Biochemist: The target is triosephosphate isomerase from the Microgenomates group, possibly just one domain: MQYFIANWKQNFSLKEAQEWFSRFAPPSTKDQIIVATSHIHLGSITPSPQLSLAAQFVSPYDNGAHTGQIGAQQLRGLVDYCLVGHSETRKDLQETDQLVAQKVRLLQKANITPIVCLDLPYLESQIRVLLLELLEIKNLIFAYEPLSAIGTGQSESPQRANEIAFKITTLAHNRSLPILYGGSVDPFNVTDYLSQEYISGVLVGSASLDPEEFAKIIKPS

The starting design is a 63-residue minibinder: SEEEEDAEFARQLREKLANTIRRFIDAVENGGGEEAAEEAAELPRAILLTIGPLLDLERKANQ

Predicted complex (target, then binder):
Amino acid sequence: MQYFIANWKQNFSLKEAQEWFSRFAPPSTKDQIIVATSHIHLGSITPSPQLSLAAQFVSPYDNGAHTGQIGAQQLRGLVDYCLVGHSETRKDLQETDQLVAQKVRLLQKANITPIVCLDLPYLESQIRVLLLELLEIKNLIFAYEPLSAIGTGQSESPQRANEIAFKITTLAHNRSLPILYGGSVDPFNVTDYLSQEYISGVLVGSASLDPEEFAKIIKPS
Amino acid sequence: SEEEEDAEFARQLREKLANTIRRFIDAVENGGGEEAAEEAAELPRAILLTIGPLLDLERKANQ
Repeated sequence: MQYFIANWKQNFSLKEAQEWFSRFAPPSTKDQIIVATSHIHLGSITPSPQLSLAAQFVSPYDNGAHTGQIGAQQLRGLVDYCLVGHSETRKDLQETDQLVAQKVRLLQKANITPIVCLDLPYLESQIRVLLLELLEIKNLIFAYEPLSAIGTGQSESPQRANEIAFKITTLAHNRSLPILYGGSVDPFNVTDYLSQEYISGVLVGSASLDPEEFAKIIKPS
Repeated sequence: SEEEEDAEFARQLREKLANTIRRFIDAVENGGGEEAAEEAAELPRAILLTIGPLLDLERKANQ
């Protein structure tokens, strides 16, 4: 089983999100299809066994006096997954390795699977913080998203991505963790990454904004 | 430096190990309800998982 994640980022009104789903014809597959929407879209879209929803953001705090934030317990029943540690969140909101670890702990307590985004500058430090803050690194997904490849049309080689994925499993002391590639993925290169031993799926940015293009990434012809 | 980062990580792992052992001993001696018992059941594995990285760092430092 492999993972295909559409990261919409900050896109779509509610009506446009509904139109995206009306146009999306998911290929017949046993793989997991995940759409990471904005919070305003959640609740208007019905998940299915092959189609799950993810949040793009979660509070590092439990429920309480945190005006403007959305907590993991509030997301229960709306999403099965949540992105944490995305490079854009780290940059725009000054998200630290420690804040990512707090989010992971709260998400797992809420039975939501974290999708932890990594890049080489903080890959090892983030995994070390997770080893310190969690009893065990398990029941989560890592997404390797090299900053040089995000939204540029330039991809890191599949062999290099696979080497980094192997390094992630080694640092995390868990060879069973799903590791995804999140560079510039399209229908022409996706199988080159998915054929790699340690890559269990892809995280797709700009190409996911077109539901027909995203369907071609899931089942390239 | 890598050596300074490794040394600080080893220090933090020793602190986690000590704290996890204390939590396990406390749970065994005092109890604490259903939630505490569930957490305590995971602590022996967490101890082992903390020892592994610490031993790797000690071996690396002695090369």

Where do they meet?

Structural biologist: At the target's helical Arg128, Leu131 and Leu132, and its loop residues Leu134, Leu135, Glu136, Lys138 and His173. Residues numbered below 64 are the binder's, and two of its helices face this site. All structures and binding effects here are computed, not measured.

Biochemist: The first trial is L49N, in helix 2, where Leu49 rests against Glu136. Does it cost any binding?

Structural biologist: No, it gains predicted binding and becomes the running best. Asn49 keeps the contact and adds a hydrogen bond, while Phe9 and Pro53 now reach Leu131. A small polar side chain probably suits that carboxylate better than leucine.

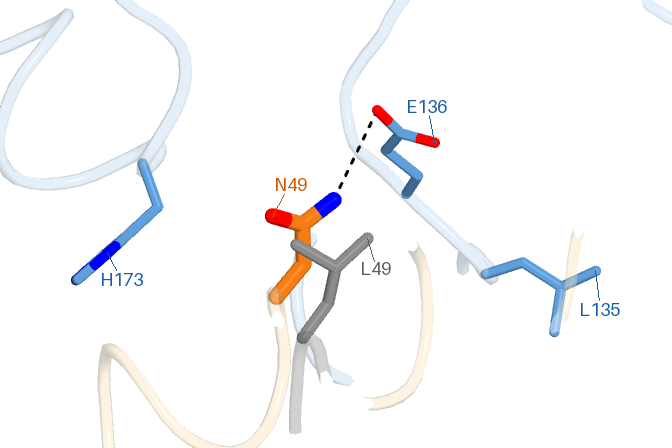
L49N beside Leu135, Glu136 and His173, with the old side chain gray, the new one orange and target residues blue. Throughout, dashed lines are the polar contacts of just the one model drawn; the text follows the consensus of the predictions, so the two can differ.

Biochemist: In which direction does N49Y, replacing that partner of Glu136, push binding?

Structural biologist: Sharply downward in the prediction. Tyr49 also hydrogen-bonds to Glu136 and touches Leu135, but Lys16 trades its bonds to the Leu131 and Leu134 backbone for one to Leu132. The ring may shift the binder.

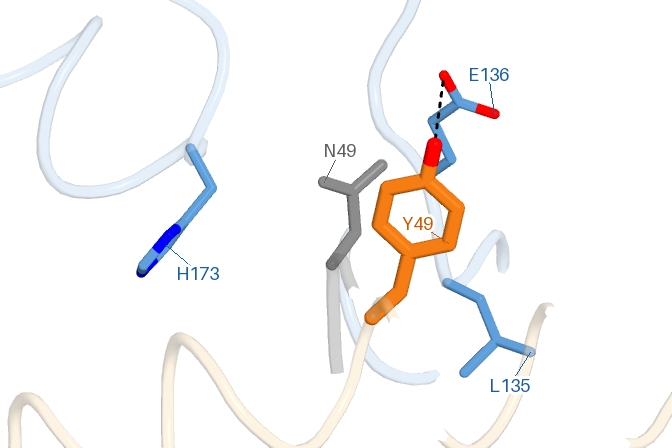
N49Y with Leu135, Glu136 and His173.

Biochemist: Phe9, in helix 1, lies against Arg128, Leu131 and Leu132. Is F9Y a gain or a loss?

Structural biologist: Seemingly a large loss, with no reliable modelled placement. The added hydroxyl may be unwelcome against a largely nonpolar patch.

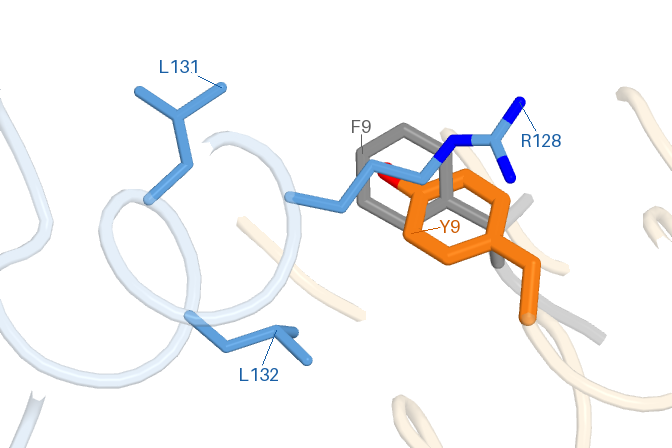
F9Y with Arg128, Leu131 and Leu132.

Biochemist: Lys16, in helix 1, touches Leu132 and hydrogen-bonds to the backbone of Leu131 and Leu134. Does K16R cost anything?

Structural biologist: Yes, much predicted binding is lost. Arg16 contacts Leu132 and Leu135 but bonds only to Leu132's backbone. Lysine's compact ammonium group probably fits the carbonyls at this helix end better than a flat guanidinium.

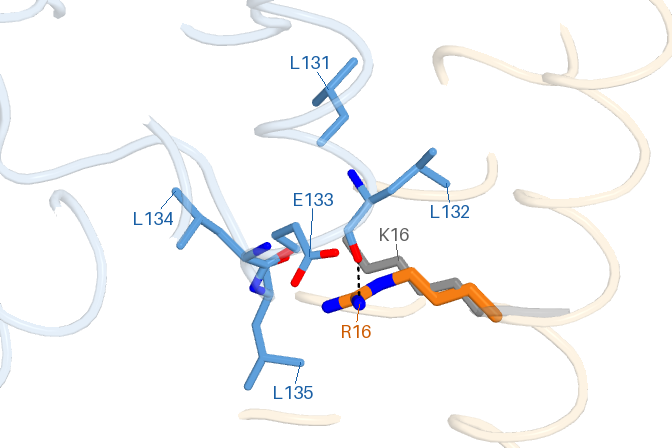
K16R with target residues Leu131 through Leu135.

Biochemist: Gln12 leans on Leu132 from helix 1, and Gly52 grazes His173 from helix 2. Which way does Q12I+G52L push binding?

Structural biologist: Far downward, by prediction, and the binder's position becomes uncertain. Lost polarity at 12 or added bulk at 52 could be responsible; this trial cannot separate them.

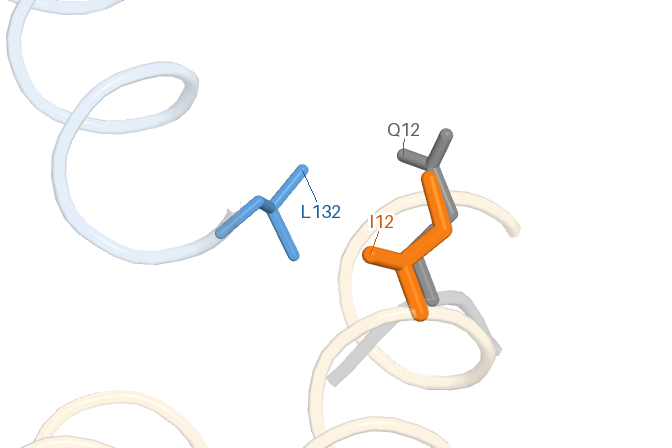
Q12I, overlaid on the earlier pose, with Leu132.

Biochemist: Is F9I, removing the ring from Arg128 and the two leucines, a gain or a loss?

Structural biologist: A large predicted loss, without a dependable pose. Isoleucine is hydrophobic, but its branched shape probably cannot cover the same surface.

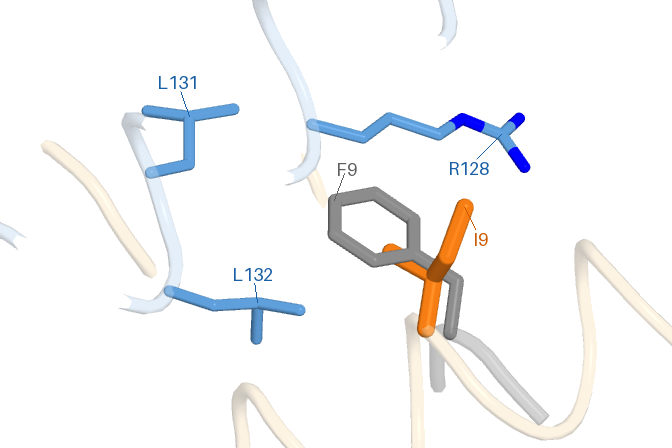
F9I, overlaid on the earlier pose, with Arg128, Leu131 and Leu132.

Biochemist: Does F9L, at the same patch, cost binding?

Structural biologist: Yes, heavily in the model, which again finds no convincing placement. Moving the branch outward apparently does not replace a broad aromatic face.

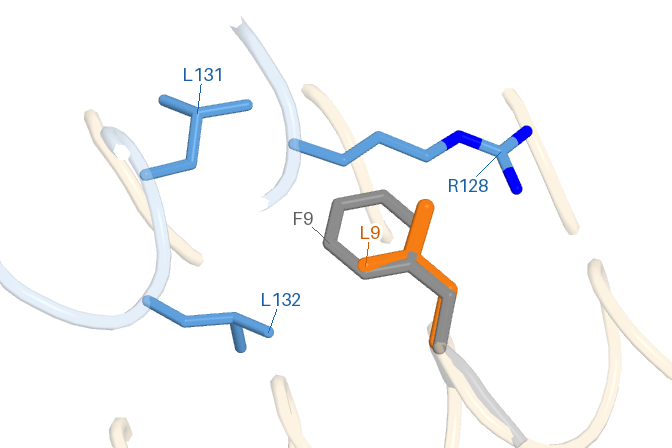
F9L, overlaid on the earlier pose, with Arg128, Leu131 and Leu132.

Biochemist: Asp6, in helix 1, forms a salt bridge with Arg128; Pro53, in helix 2, contacts Leu131 and His173. Where does D6I+P53I send binding?

Structural biologist: Downward, as computed. Ile53 keeps proline's partners, but Ile6 only brushes Arg128, which pairs with Glu5 instead. Glu2 approaches the like-charged Glu124, and Lys16 and Asn49 lose their hydrogen bonds. The interface seems to slip, though either mutation could contribute.

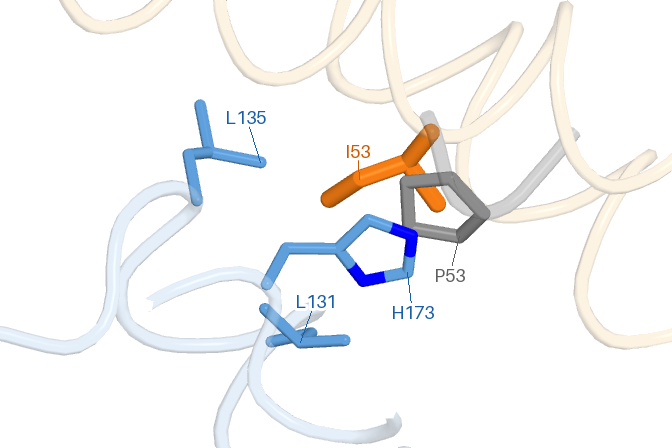
P53I with Leu131, Leu135 and His173.

Biochemist: F9D puts an acid where the ring meets Arg128 and the leucines. Gain or loss?

Structural biologist: Seemingly a severe loss, with no trustworthy modelled complex. Any attraction to Arg128 probably cannot repay stripping the nonpolar contact and placing a charge beside leucines.

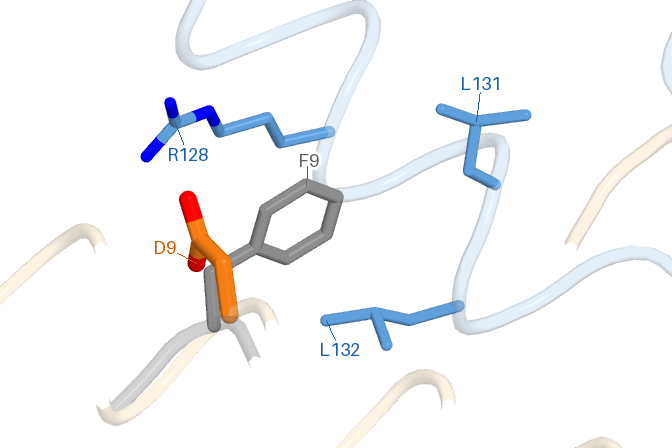
F9D, overlaid on the earlier pose, with Arg128, Leu131 and Leu132.

Biochemist: Does D6I alone, replacing Arg128's salt-bridge partner, cost anything?

Structural biologist: Yes, predicted binding falls steeply and the pose is unresolved. The charge pair likely helps position helix 1. Since D6I+P53I fares less badly, Ile53 may partly compensate there.

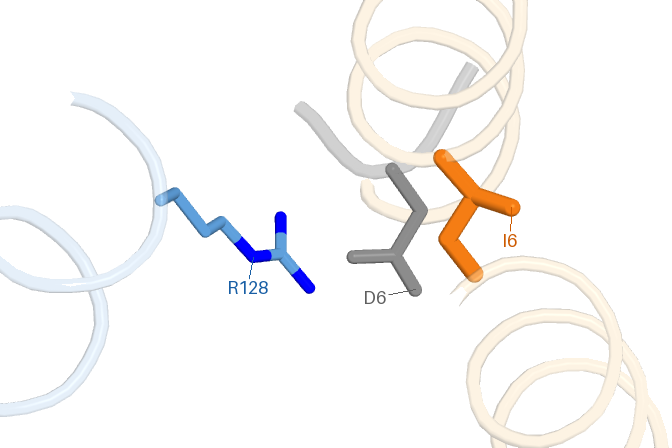
D6I, overlaid on the earlier pose, with Arg128.

Biochemist: Ala7, in helix 1, has no lasting target contact, while Lys16 bonds to the target's backbone. Which direction for A7E+K16L?

Structural biologist: Steeply downward in the model, with no settled placement. Leucine's side chain cannot donate hydrogen bonds, making it the likelier cause, but Glu7 is not tested separately.

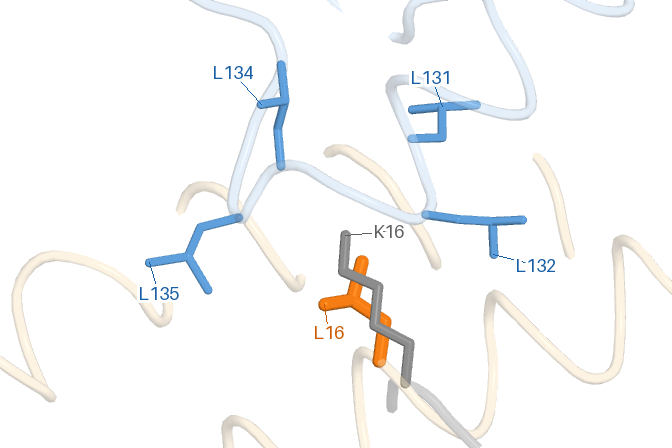
K16L, overlaid on the earlier pose, with Leu131, Leu132, Leu134 and Leu135.

Biochemist: Arg45, in helix 2, lies against Glu136 and forms a salt bridge with it. Is R45G a gain or a loss?

Structural biologist: A predicted gain, carried forward with L49N as the running best. Gly45 hardly reaches Glu136, and Asn49 loses its bond to that residue, but Lys16 adds one to Leu135's backbone. Removing the long side chain may let the binder settle more favorably against the loop.

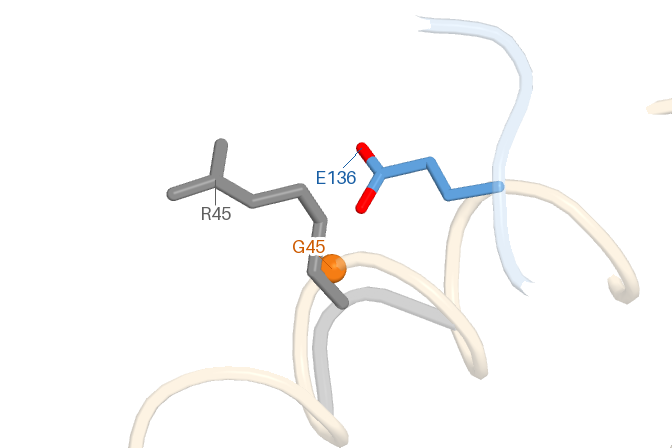
R45G with Glu136.

Biochemist: F9Q sets a neutral amide where Phe9 covers Arg128, Leu131 and Leu132. Does that cost binding?

Structural biologist: Yes, a great deal by prediction, and the binder finds no secure position. Even uncharged, a flexible polar side chain is probably a poor cover for those leucines.

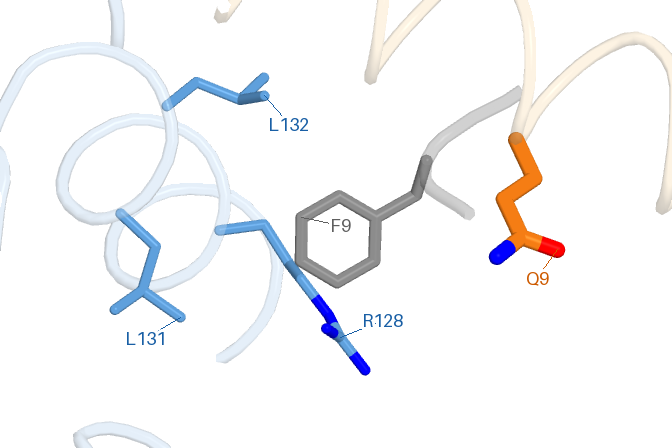
F9Q with Arg128, Leu131 and Leu132.

Biochemist: In helix 2, Pro44 makes no steady target contact, and Pro53 touches Leu131 and His173. In which direction does P44F+P53I push binding?

Structural biologist: Upward in the prediction, and both mutations join the running best. Phe44 stays off the target and Ile53 keeps the same partners, while Glu42 reaches Leu135 and Ala46's backbone hydrogen-bonds to Glu136. Replacing prolines may make the helix more regular, but neither mutation earns the credit alone.

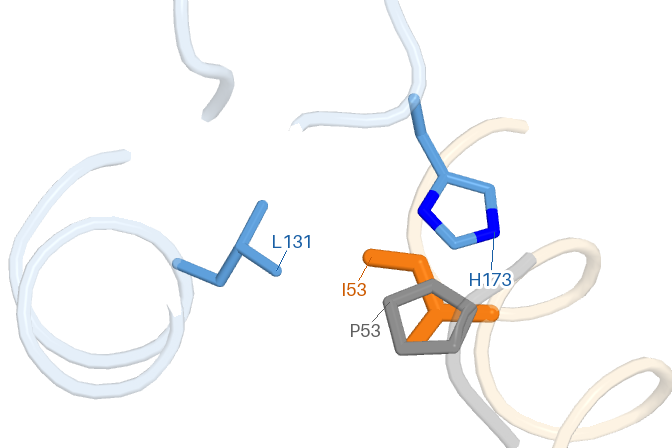
P53I with Leu131 and His173.

Biochemist: Phe9 still covers its patch, and Asn49 now touches Glu136 and hydrogen-bonds to His173's backbone. Is F9L+N49F a gain or a loss?

Structural biologist: Seemingly a loss, in the model. Leu9 keeps Arg128 and Leu132 but misses Leu131. Phe49 spreads over Leu131, Glu136, Ile137 and His173 without the hydrogen bond, and Lys16 stops resting against Leu135. The wider nonpolar contact may not repay what is given up, though the two mutations' shares are unclear.

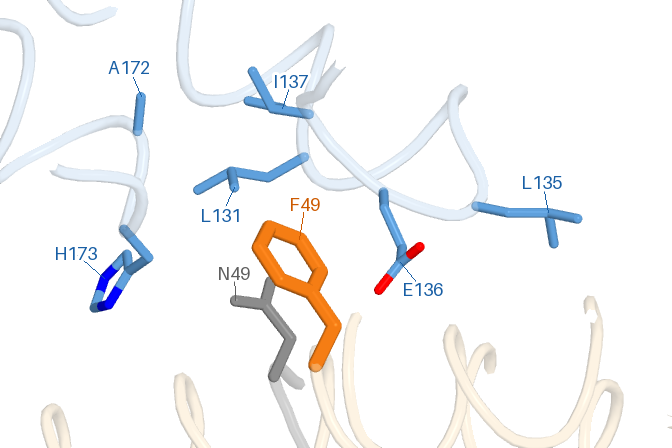
N49F with Leu131, Leu135, Glu136, Ile137, Ala172 and His173.

Biochemist: Does F9W, with a larger ring against Arg128 and the two leucines, cost anything?

Structural biologist: Yes, predicted binding is lost. Trp9 keeps all three partners and adds a hydrogen bond to Arg128's backbone, so the contacts do not explain the drop. The indole may simply fit less comfortably.

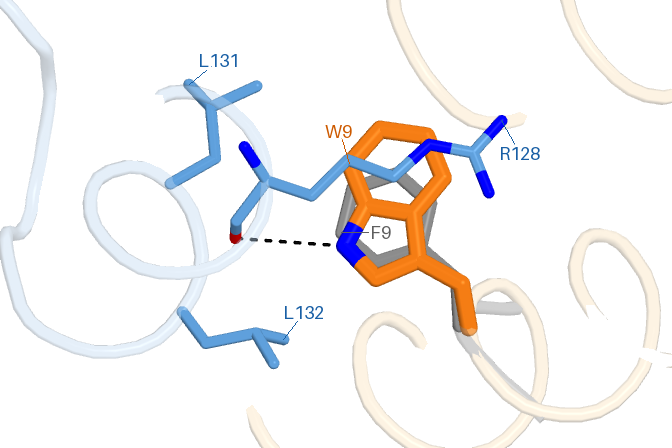
F9W with Arg128, Leu131 and Leu132.

Biochemist: Lys16 now bonds to the backbone of Leu131, Leu134 and Leu135, and lies against Leu132 and Leu135. Which way does K16W push binding?

Structural biologist: Far downward, as computed, with no credible pose. A rigid indole with a single donor is unlikely to serve three carbonyls as lysine does.

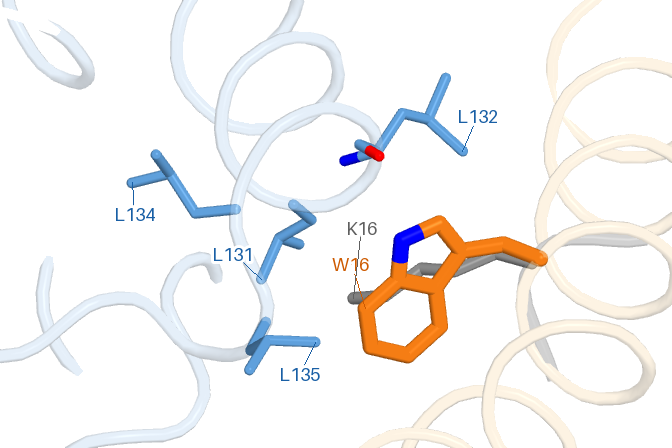
K16W, overlaid on the earlier pose, with Leu131, Leu132, Leu134 and Leu135.

Biochemist: Is F9V, a short branched side chain in place of the ring on Arg128, Leu131 and Leu132, a gain or a loss?

Structural biologist: A large predicted loss. Val9 touches only Arg128. Glu5 gains a salt bridge to that arginine, but Ile53 leaves Leu131 and Asn49 loses its bond to His173. Valine seems too short to reach the leucines, and helix 2 appears to loosen as well.

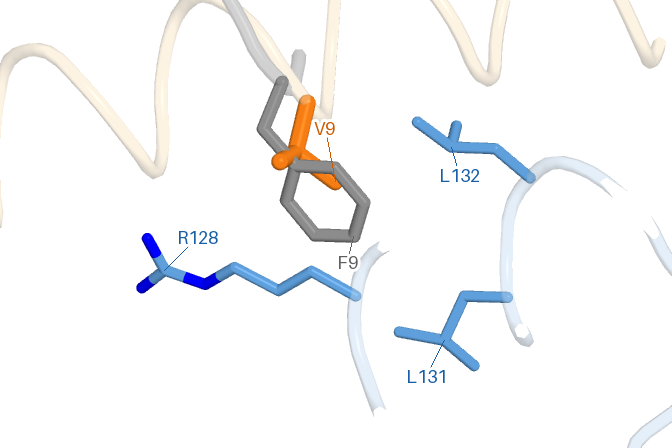
F9V with Arg128, Leu131 and Leu132.

Biochemist: Which design comes out best overall?

Structural biologist: The one carrying P44F+R45G+L49N+P53I, predicted to bind far better than the start, with a confidently modelled interface: SEEEEDAEFARQLREKLANTIRRFIDAVENGGGEEAAEEAAELFGAILNTIGILLDLERKANQ

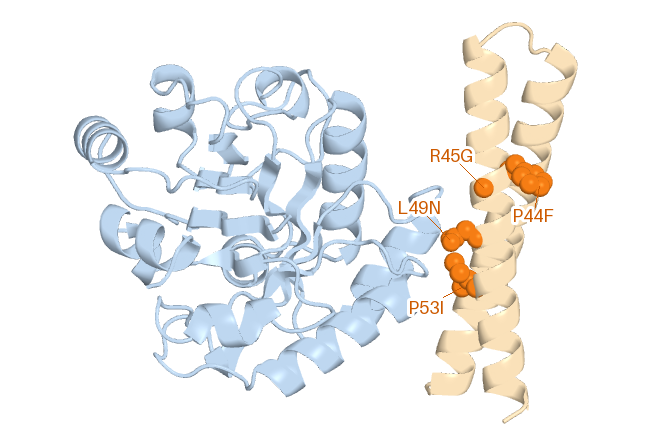
The whole final complex, with the target pale blue, the binder pale orange and the side chains that differ from the start as orange spheres.

Biochemist: So what does this target want from a binder?

Structural biologist: On helix 1, the predictions favor an acid at 6 to pair with Arg128, phenylalanine at 9 across Arg128, Leu131 and Leu132, and lysine at 16 to bond with the backbone of Leu131, Leu134 and Leu135. Gln12 and Leu13 complete the cover on Leu132.

On helix 2, they favor a small amide at 49, by Glu136 and His173, and glycine over arginine at 45, despite the lost salt bridge. Glu42, Leu43 and Ala46 lie against Leu135, and Ile53 meets Leu131 and His173, its gain seen alongside Phe44. Asp56 also hydrogen-bonds to His173, while Lys60 sits near the like-charged Arg128; neither is tested.

The predictions argue against dropping the acid at 6, replacing Phe9 or Lys16 even with close relatives, and putting a ring at 49. Extra contacts alone are a poor guide here, since Tyr49 and Trp9 both add some and still lose predicted binding.